Client: What is the target, and how does the starting nanobody sit on it?

Consultant: The target is a bacterial polymerase nucleotidyl transferase domain-containing protein. Every structure and binding outcome here is a prediction, with no affinity measurement behind it.

Client: The target sequence is: MLNPLAVIERHIAEIRALGARRIGVFGSFARSEAHDESDVDVYVEFEDEKRTYDNFFALHELLEKLLGRSVDLVTDKALTETKARLILPTVRYAAVHP

The starting nanobody is: QVQLVESGGGLVRTGGSLRLSCAASGSISSNNITKWYRQAPGLQREWIATIFHTGIEIYASSVEGRFTGSRENEETVYLYLNNLEPEDTAVYYCEVLDLSSGKYYWGQGTQVTVSS

Co-folded model of the target and the binder:
């Protein structure tokens, strides 16, 4: 049974190495409504200096490899004001352990 | 202190192969991450691969299936470049993040030139 947040937490060192300051899950997996083929909706905030196209692509590839399914990766800078108000309150964030 | 040296570049014909090496000149922790980048003249640097300390490897879509990483040990990582094309012509760099110290290391790069 896939628990995306647990997988992300287990691999937080790799995720932070790609410049992620904060990362979480939203959508069907955050609401416990996911089915076997659901995409995983992931929200990420990068460190300011690490917000690059390269890091975004690398993180997306990593998450798909770790989760074994498609990932819809969204950054704070990519959200419209309207979408941010709808999505951000629903995000379940990974615990950060140094 | 620790220095990274990339090597293995050179001139190769279209369809050829090369093996690049990223080697540290001193001790780095086993808990390290190696990234590969390339930069063609007049273009922005492009990320192409990451080899994690855990053995996980990820690749940019532009090189996936053609380039393969391999970790020899804590200090040495290889990048195999197959089916090279003129568009792969660039200086190739490795970057190492030592997760124990938080330190980043860069090499000076190795030139890859692919002729028609």
């Amino acid at each position: 049974m896939l628990n995306p947040l647990a997988v992300i937490e287990r691999h937080i060192a790799e995720i932070r190495a790609l410049g992620a300051r904060r990362i979480g899950v939203f959508g069907s997996f955050a609401r416990s409504e996911a089915h076997d083929e659901s995409d995983v909706d992931v929200y990420v905030e990068f460190e300011d200096e690490k917000r690059t196209y390269d890091n975004f692509f690398a993180l997306h590839e990593l998450l798909e490899k770790l989760l074994g399914r498609s990932v819809d990766l969204v950054t704070d800078k990519a959200l419209t004001e309207t979408k941010a108000r709808l999505i951000l309150p629903t995000v379940r964030y990974a615990a950060v352990h140094p | 202190q620790v220095q990274l040296v990339e090597s293995g570049g050179g001139l190769v014909r279209t369809g050829g192969s090369l093996r690049l090496s990223c080697a540290a000149s001193g001790s780095i922790s086993s808990n390290n991450i190696t990234k590969w980048y390339r930069q063609a003249p007049g273009l922005q640097r492009e990320w192409i691969a990451t080899i994690f300390h855990t053995g996980i490897e990820i690749y940019a879509s532009s090189v996936e299936g053609r380039f393969t990483g391999s970790r020899e040990n804590e200090e040495t990582v290889y990048l195999y470049l197959n089916n090279l094309e003129p568009e792969d012509t660039a200086v190739y760099y490795c970057e190492v993040l030592d997760l124990s110290s938080g330190k980043y290391y860069w090499g000076q790069g190795t030139q890859v030139t692919v002729s028609s």

Consultant: Numbering runs sequentially along each chain, without an antibody scheme. The nanobody lies against a helical surface. In CDR2, F52 packs on target E14, L18 and L62, I58 packs on target A58, E61 and L62, and T54 hydrogen-bonds to target E14. Framework W47 covers target D54, F57 and A58.

Client: Is the F52W+L99R mutant worth synthesizing for tighter binding? F52 has those three partners, while L99 in CDR3 grazes target A17.

Consultant: No, it is predicted to bind far worse, with no reliable pose. Either the added bulk or the new charge could be responsible.

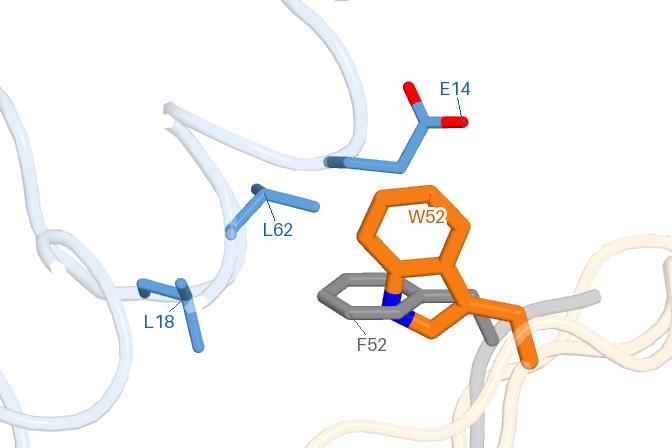
F52W laid onto the earlier pose near target E14, L18 and L62, with the old side chain gray, the new orange and the target blue. Throughout, dashed lines are the polar contacts of just the one model drawn; the description keeps to bonds found in a majority of the models.

Client: I58 rests on target A58, E61 and L62, and CDR3's L97 on target A17. Is binding preserved, improved or reduced by I58L+L97V?

Consultant: Greatly reduced in the prediction, and no convincing pose emerges. Both substitutions stay hydrophobic, so shape may matter.

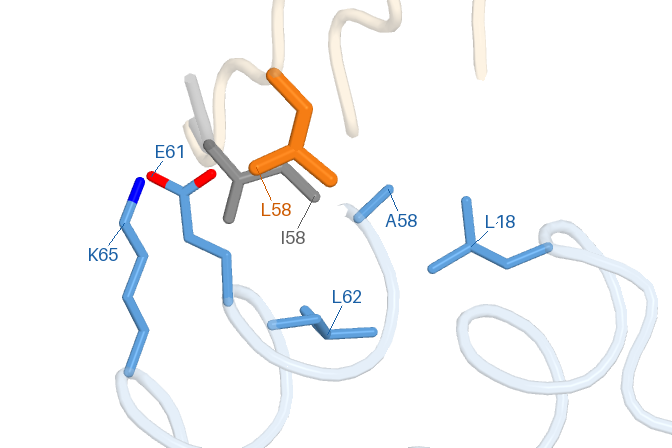
I58L with target A58, E61 and L62.

Client: H53 in CDR2 packs on target E14, and Y104 in CDR3 hydrogen-bonds to target K50. Does H53L+Y104K strengthen binding?

Consultant: No, predicted binding weakens sharply and the pose becomes uncertain. Lysine might repel target K50, though H53L could contribute.

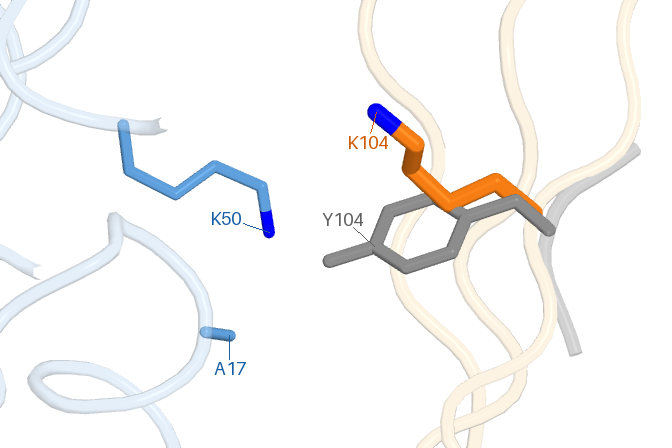
Y104K on the earlier pose, with target A17 and K50.

Client: K35 in CDR1 brushes target A17, L18 and N55, while F52 and Y104 sit as before. Comment on K35R+F52S+Y104E.

Consultant: It strongly disfavours predicted binding, leaving no dependable pose. Serine plausibly gives up the ring's packing on target L18 and L62, but three substitutions share the blame.

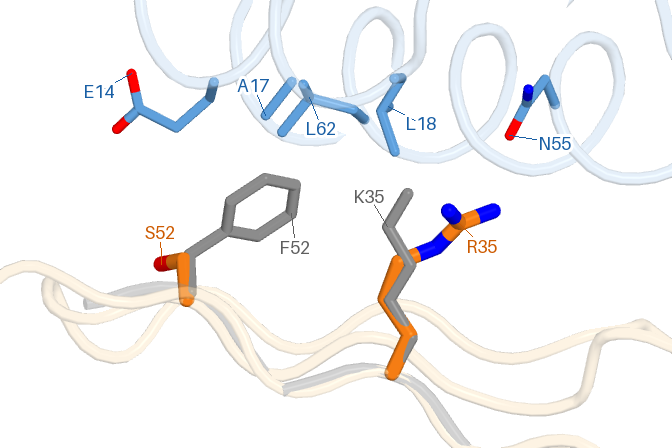
K35R and F52S on the earlier pose, with target E14, L18 and N55.

Client: Consider H53F+I56L, where H53 meets target E14 and CDR2's I56 meets target K65. Does it raise, lower or preserve binding?

Consultant: It roughly preserves predicted binding, so the parent sequence stays. F53 skims target A13, L56 packs on target L62 and K65, and framework Y37 and R45 engage target D54, the latter through a salt bridge. These contacts bring no clear gain.

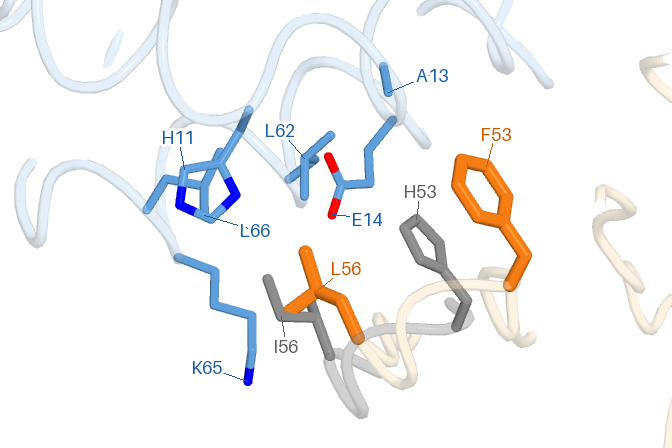
I56L and H53F with target A13, L62 and K65.

Client: Is I58V+L99F worth making? I58 lies on target A58, E61 and L62, and L99 just reaches target A17.

Consultant: No, it probably binds far worse, and its placement is unresolved. A ring at 99 may crowd the interface, but that substitution is not tested alone.

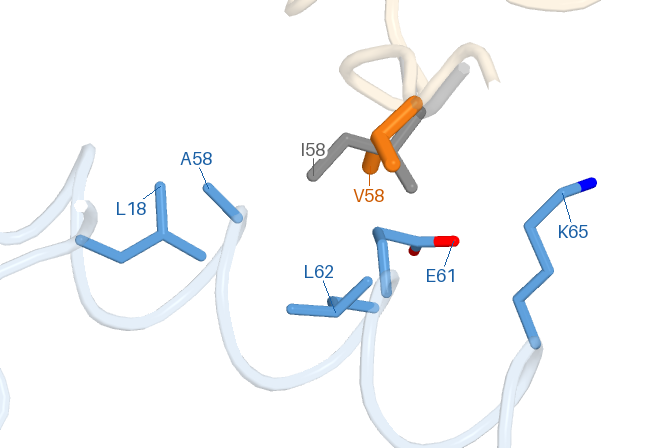
I58V on the earlier pose, with target A58, E61 and L62.

Client: K35 lightly touches target A17, L18 and N55, and CDR2's Y59 grazes target E61. What happens to binding with K35H+Y59R?

Consultant: It is predicted to fall, with no trustworthy pose. Histidine lacks lysine's reach and steady charge, which may matter, although such faint contacts explain little.

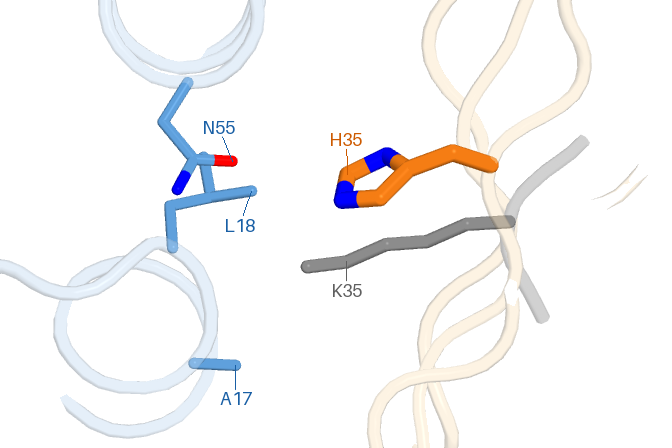
K35H with target A17, L18 and N55.

Client: In CDR2, E57 brushes target K65 and Y59 brushes target E61. Does E57Q+Y59W bind more strongly than the parent sequence?

Consultant: No, modelled binding is much weaker and no pose stands out. These marginal contacts do not account for it.

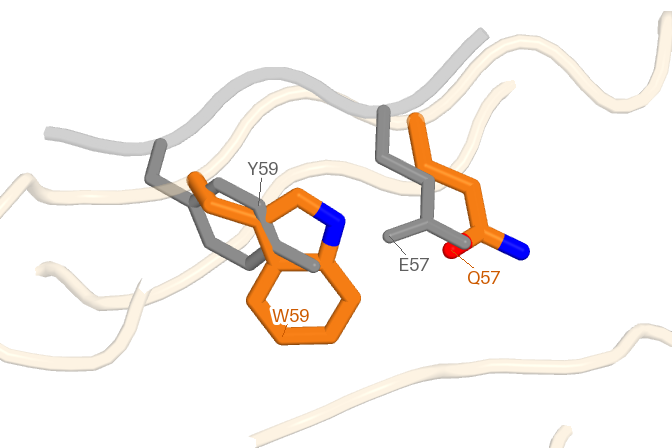
E57Q and Y59W, with no target residue close enough to draw.

Client: Comment on I58V+Y59F, given I58 against target A58, E61 and L62, and Y59 just touching target E61.

Consultant: It favours predicted binding and becomes the parent sequence. V58 and F59 keep the same partners, so losing a methyl and a hydroxyl may subtly improve the fit. Valine is evidently acceptable here, which casts suspicion on L99F in the earlier pair.

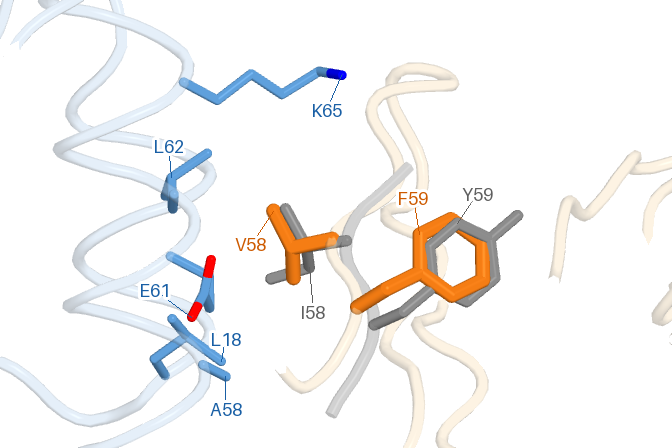
I58V and Y59F with target A58, E61 and L62.

Client: In this parent, H53 skims target A13 and A17, and E57 skims target K65. Does H53F+E57S raise, lower or preserve binding?

Consultant: It raises predicted binding, and both substitutions carry forward. F53 packs on target A13, whose methyl plausibly suits a nonpolar ring, while S57 still only grazes target K65. H53F brought no gain alongside I56L, so it cannot take sole credit.

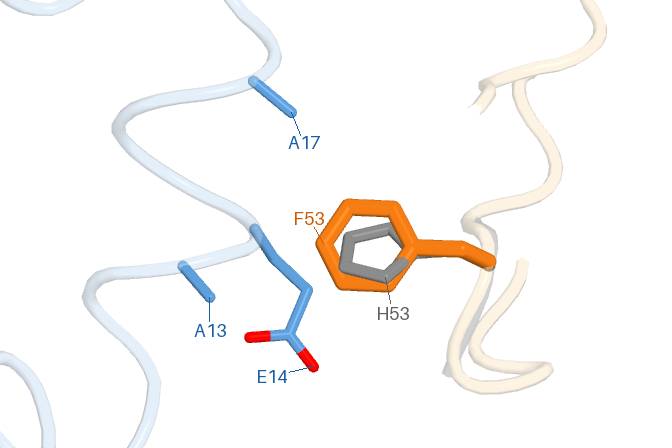
H53F with target A13, E14 and A17.

Client: I56 packs on target K65, and Y104 now hardly reaches target K50. Is I56L+Y104T worth synthesizing?

Consultant: Probably not; predicted binding looks unchanged, and the parent stays. L56 moves onto target E14, the S57 backbone hydrogen-bonds to target K65, and T104 makes no lasting contact. Tyrosine at 104 seems dispensable here, unless gains and losses cancel.

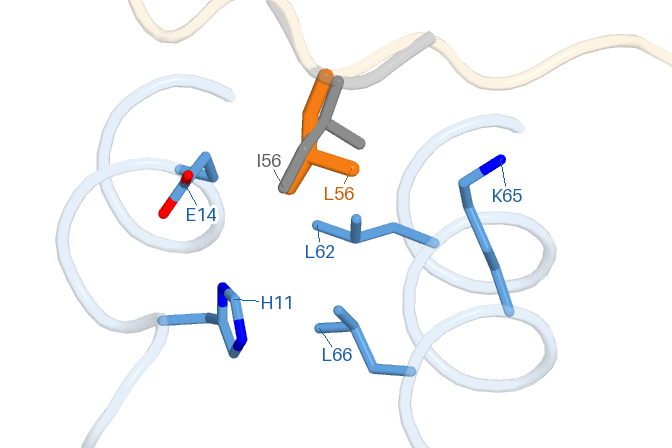
I56L with target E14, L62 and K65.

Client: CDR1's I33 packs on target A17, F52 on target E14, L18 and L62, and I56 on target K65. How does binding respond to I33L+F52W+I56L?

Consultant: It is predicted to improve, making this the parent sequence. W52 keeps that packing and hydrogen-bonds to the backbone of target E14, plausibly through the indole NH that phenylalanine lacks. L56 packs on target E14, the S57 backbone bonds to target K65, and L33 brushes target A17 and L18. The credit is shared, but tryptophan's fit here points toward L99R as the first mutant's problem.

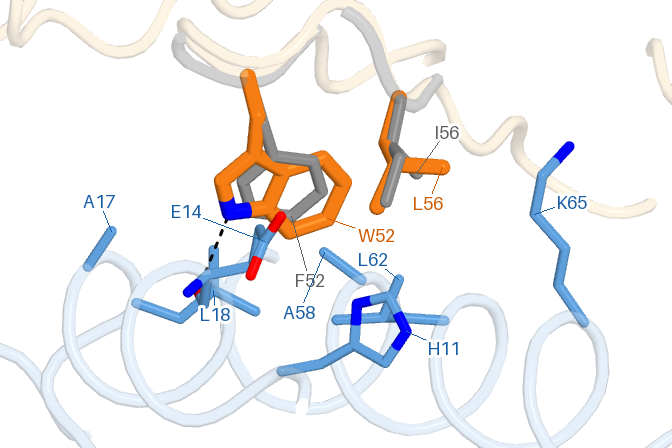
F52W and I56L with target E14, L18 and L62.

Client: L56 lies on target E14, and Y104 grazes target K50. Does L56F+Y104D give stronger binding?

Consultant: No, computed binding drops steeply. The nanobody adopts a different pose, with F56 on target L18, D54 and A58, and D104 without a stable partner. The ring may be too bulky for its original site, though the new charge could also matter.

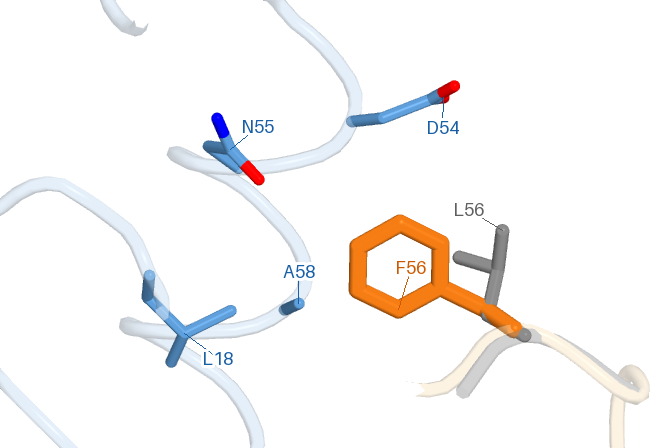
L56F with target L18, D54 and A58, the old binder laid onto the new pose.

Client: V58 packs on target A58, E61 and L62, and F59 skims target E61. Comment on restoring the originals with V58I+F59Y.

Consultant: It heavily disfavours predicted binding. I58 shifts to target E61 and K65, the Y59 backbone bonds to target K65, and W47 meets target E61. Meanwhile target D54 loses its salt bridge with K35 and its packing with Y37 and W47. The slightly larger pair seems to dislodge that anchor.

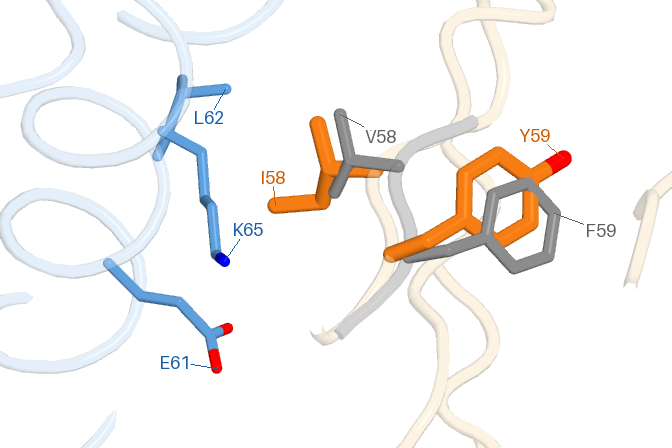
V58I and F59Y with target E61, L62 and K65, the old binder laid onto the new pose.

Client: Consider L33V+S57Y+F59Y. L33 brushes target A17 and L18, the S57 backbone bonds to target K65, and F59 grazes target E61.

Consultant: It lowers predicted binding greatly, with no credible pose. Tyrosine at 59 is again involved, but bulk at 57 or shortening at 33 could equally matter.

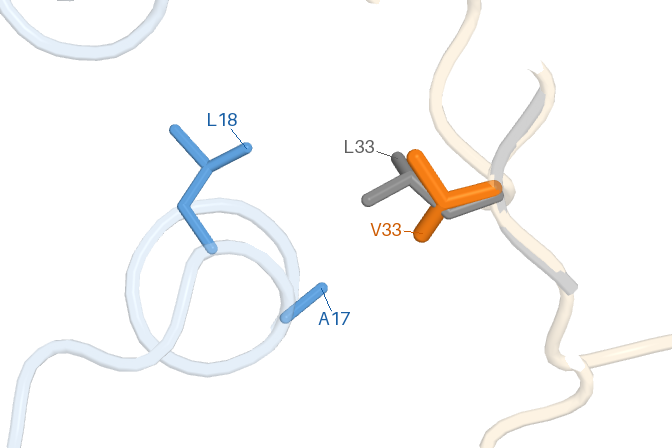
L33V on the earlier pose, with target A17 and L18.

Client: With V58 on target A58, E61 and L62, and Y104 just touching target K50, is V58I+Y104F worth making?

Consultant: No, it is expected to bind far worse and finds no settled pose. Since threonine was tolerated at 104, isoleucine's extra methyl is the likelier cause.

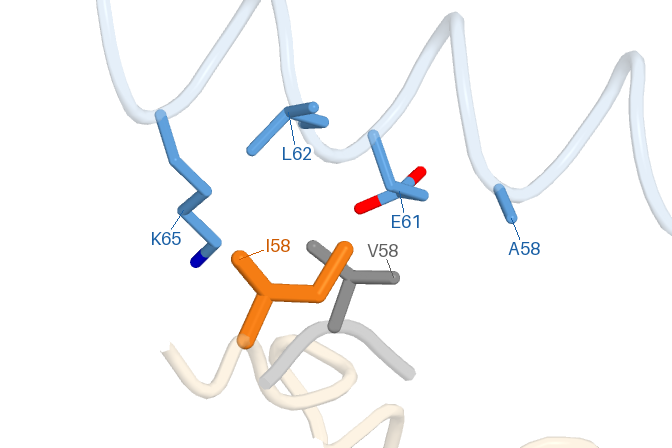
V58I with target A58, E61 and L62.

Client: W52 bonds to target E14 and packs on it, L18 and L62. F59 skims target E61, and L97 skims target A17 and K50. Is binding preserved, improved or reduced by W52F+F59Y+L97D?

Consultant: Much reduced, by prediction. In a changed pose, F52 sits on target L62 and K65, Y59 brushes target A17, and D97 forms a salt bridge with target R10. That bridge apparently cannot replace the original arrangement.

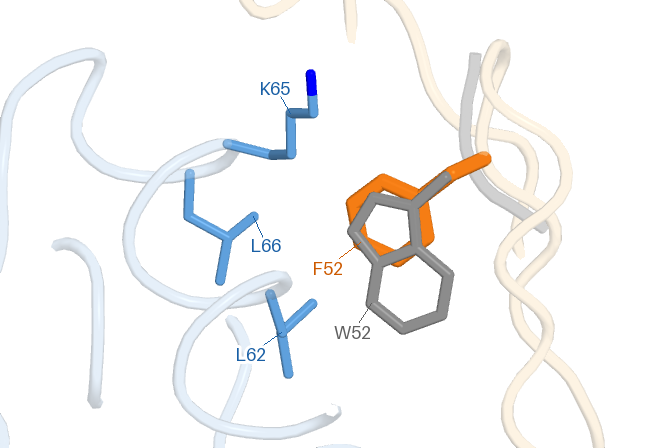
W52F with target L62, K65 and L66, the old binder laid onto the new pose.

Client: Which design comes out best?

Consultant: The one carrying I33L+F52W+H53F+I56L+E57S+I58V+Y59F. It is predicted to bind far better than the start, with moderate confidence in its interface. Its sequence is: QVQLVESGGGLVRTGGSLRLSCAASGSISSNNLTKWYRQAPGLQREWIATIWFTGLSVFASSVEGRFTGSRENEETVYLYLNNLEPEDTAVYYCEVLDLSSGKYYWGQGTQVTVSS

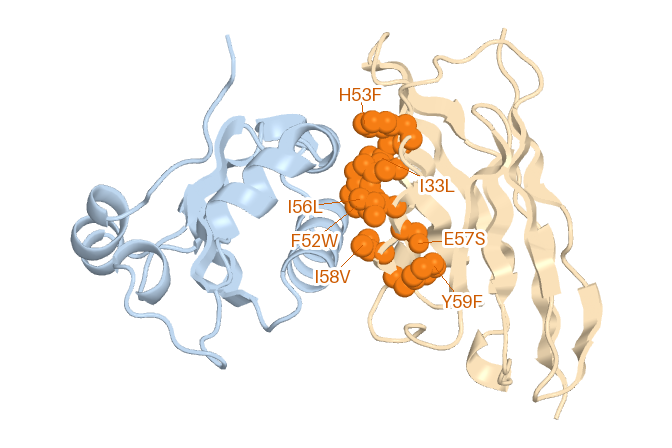
The final complex, with the target pale blue, the binder pale orange and side chains differing from the start as orange spheres.

Client: What does this target want from a binder?

Consultant: The predictions favour a hydrophobic CDR2 with well-placed hydrogen bonds. Tryptophan at 52 covers target E14, L18 and L62, with T54 and L56 also engaging target E14. Phenylalanine at 53 rests on target A13, and the backbone of a small S57 holds target K65. Compact valine at 58, paired with F59, fits target A58, E61 and L62. K35, Y37 and W47 anchor target D54 through charge, hydrogen bonding and packing, while L99 covers target A17.

The predictions lean against larger side chains at 56, 58, 59 and 99, replacing K35, and charges at 97, 99 or 104. Every mutant combines substitutions, so each of these warnings is an inference.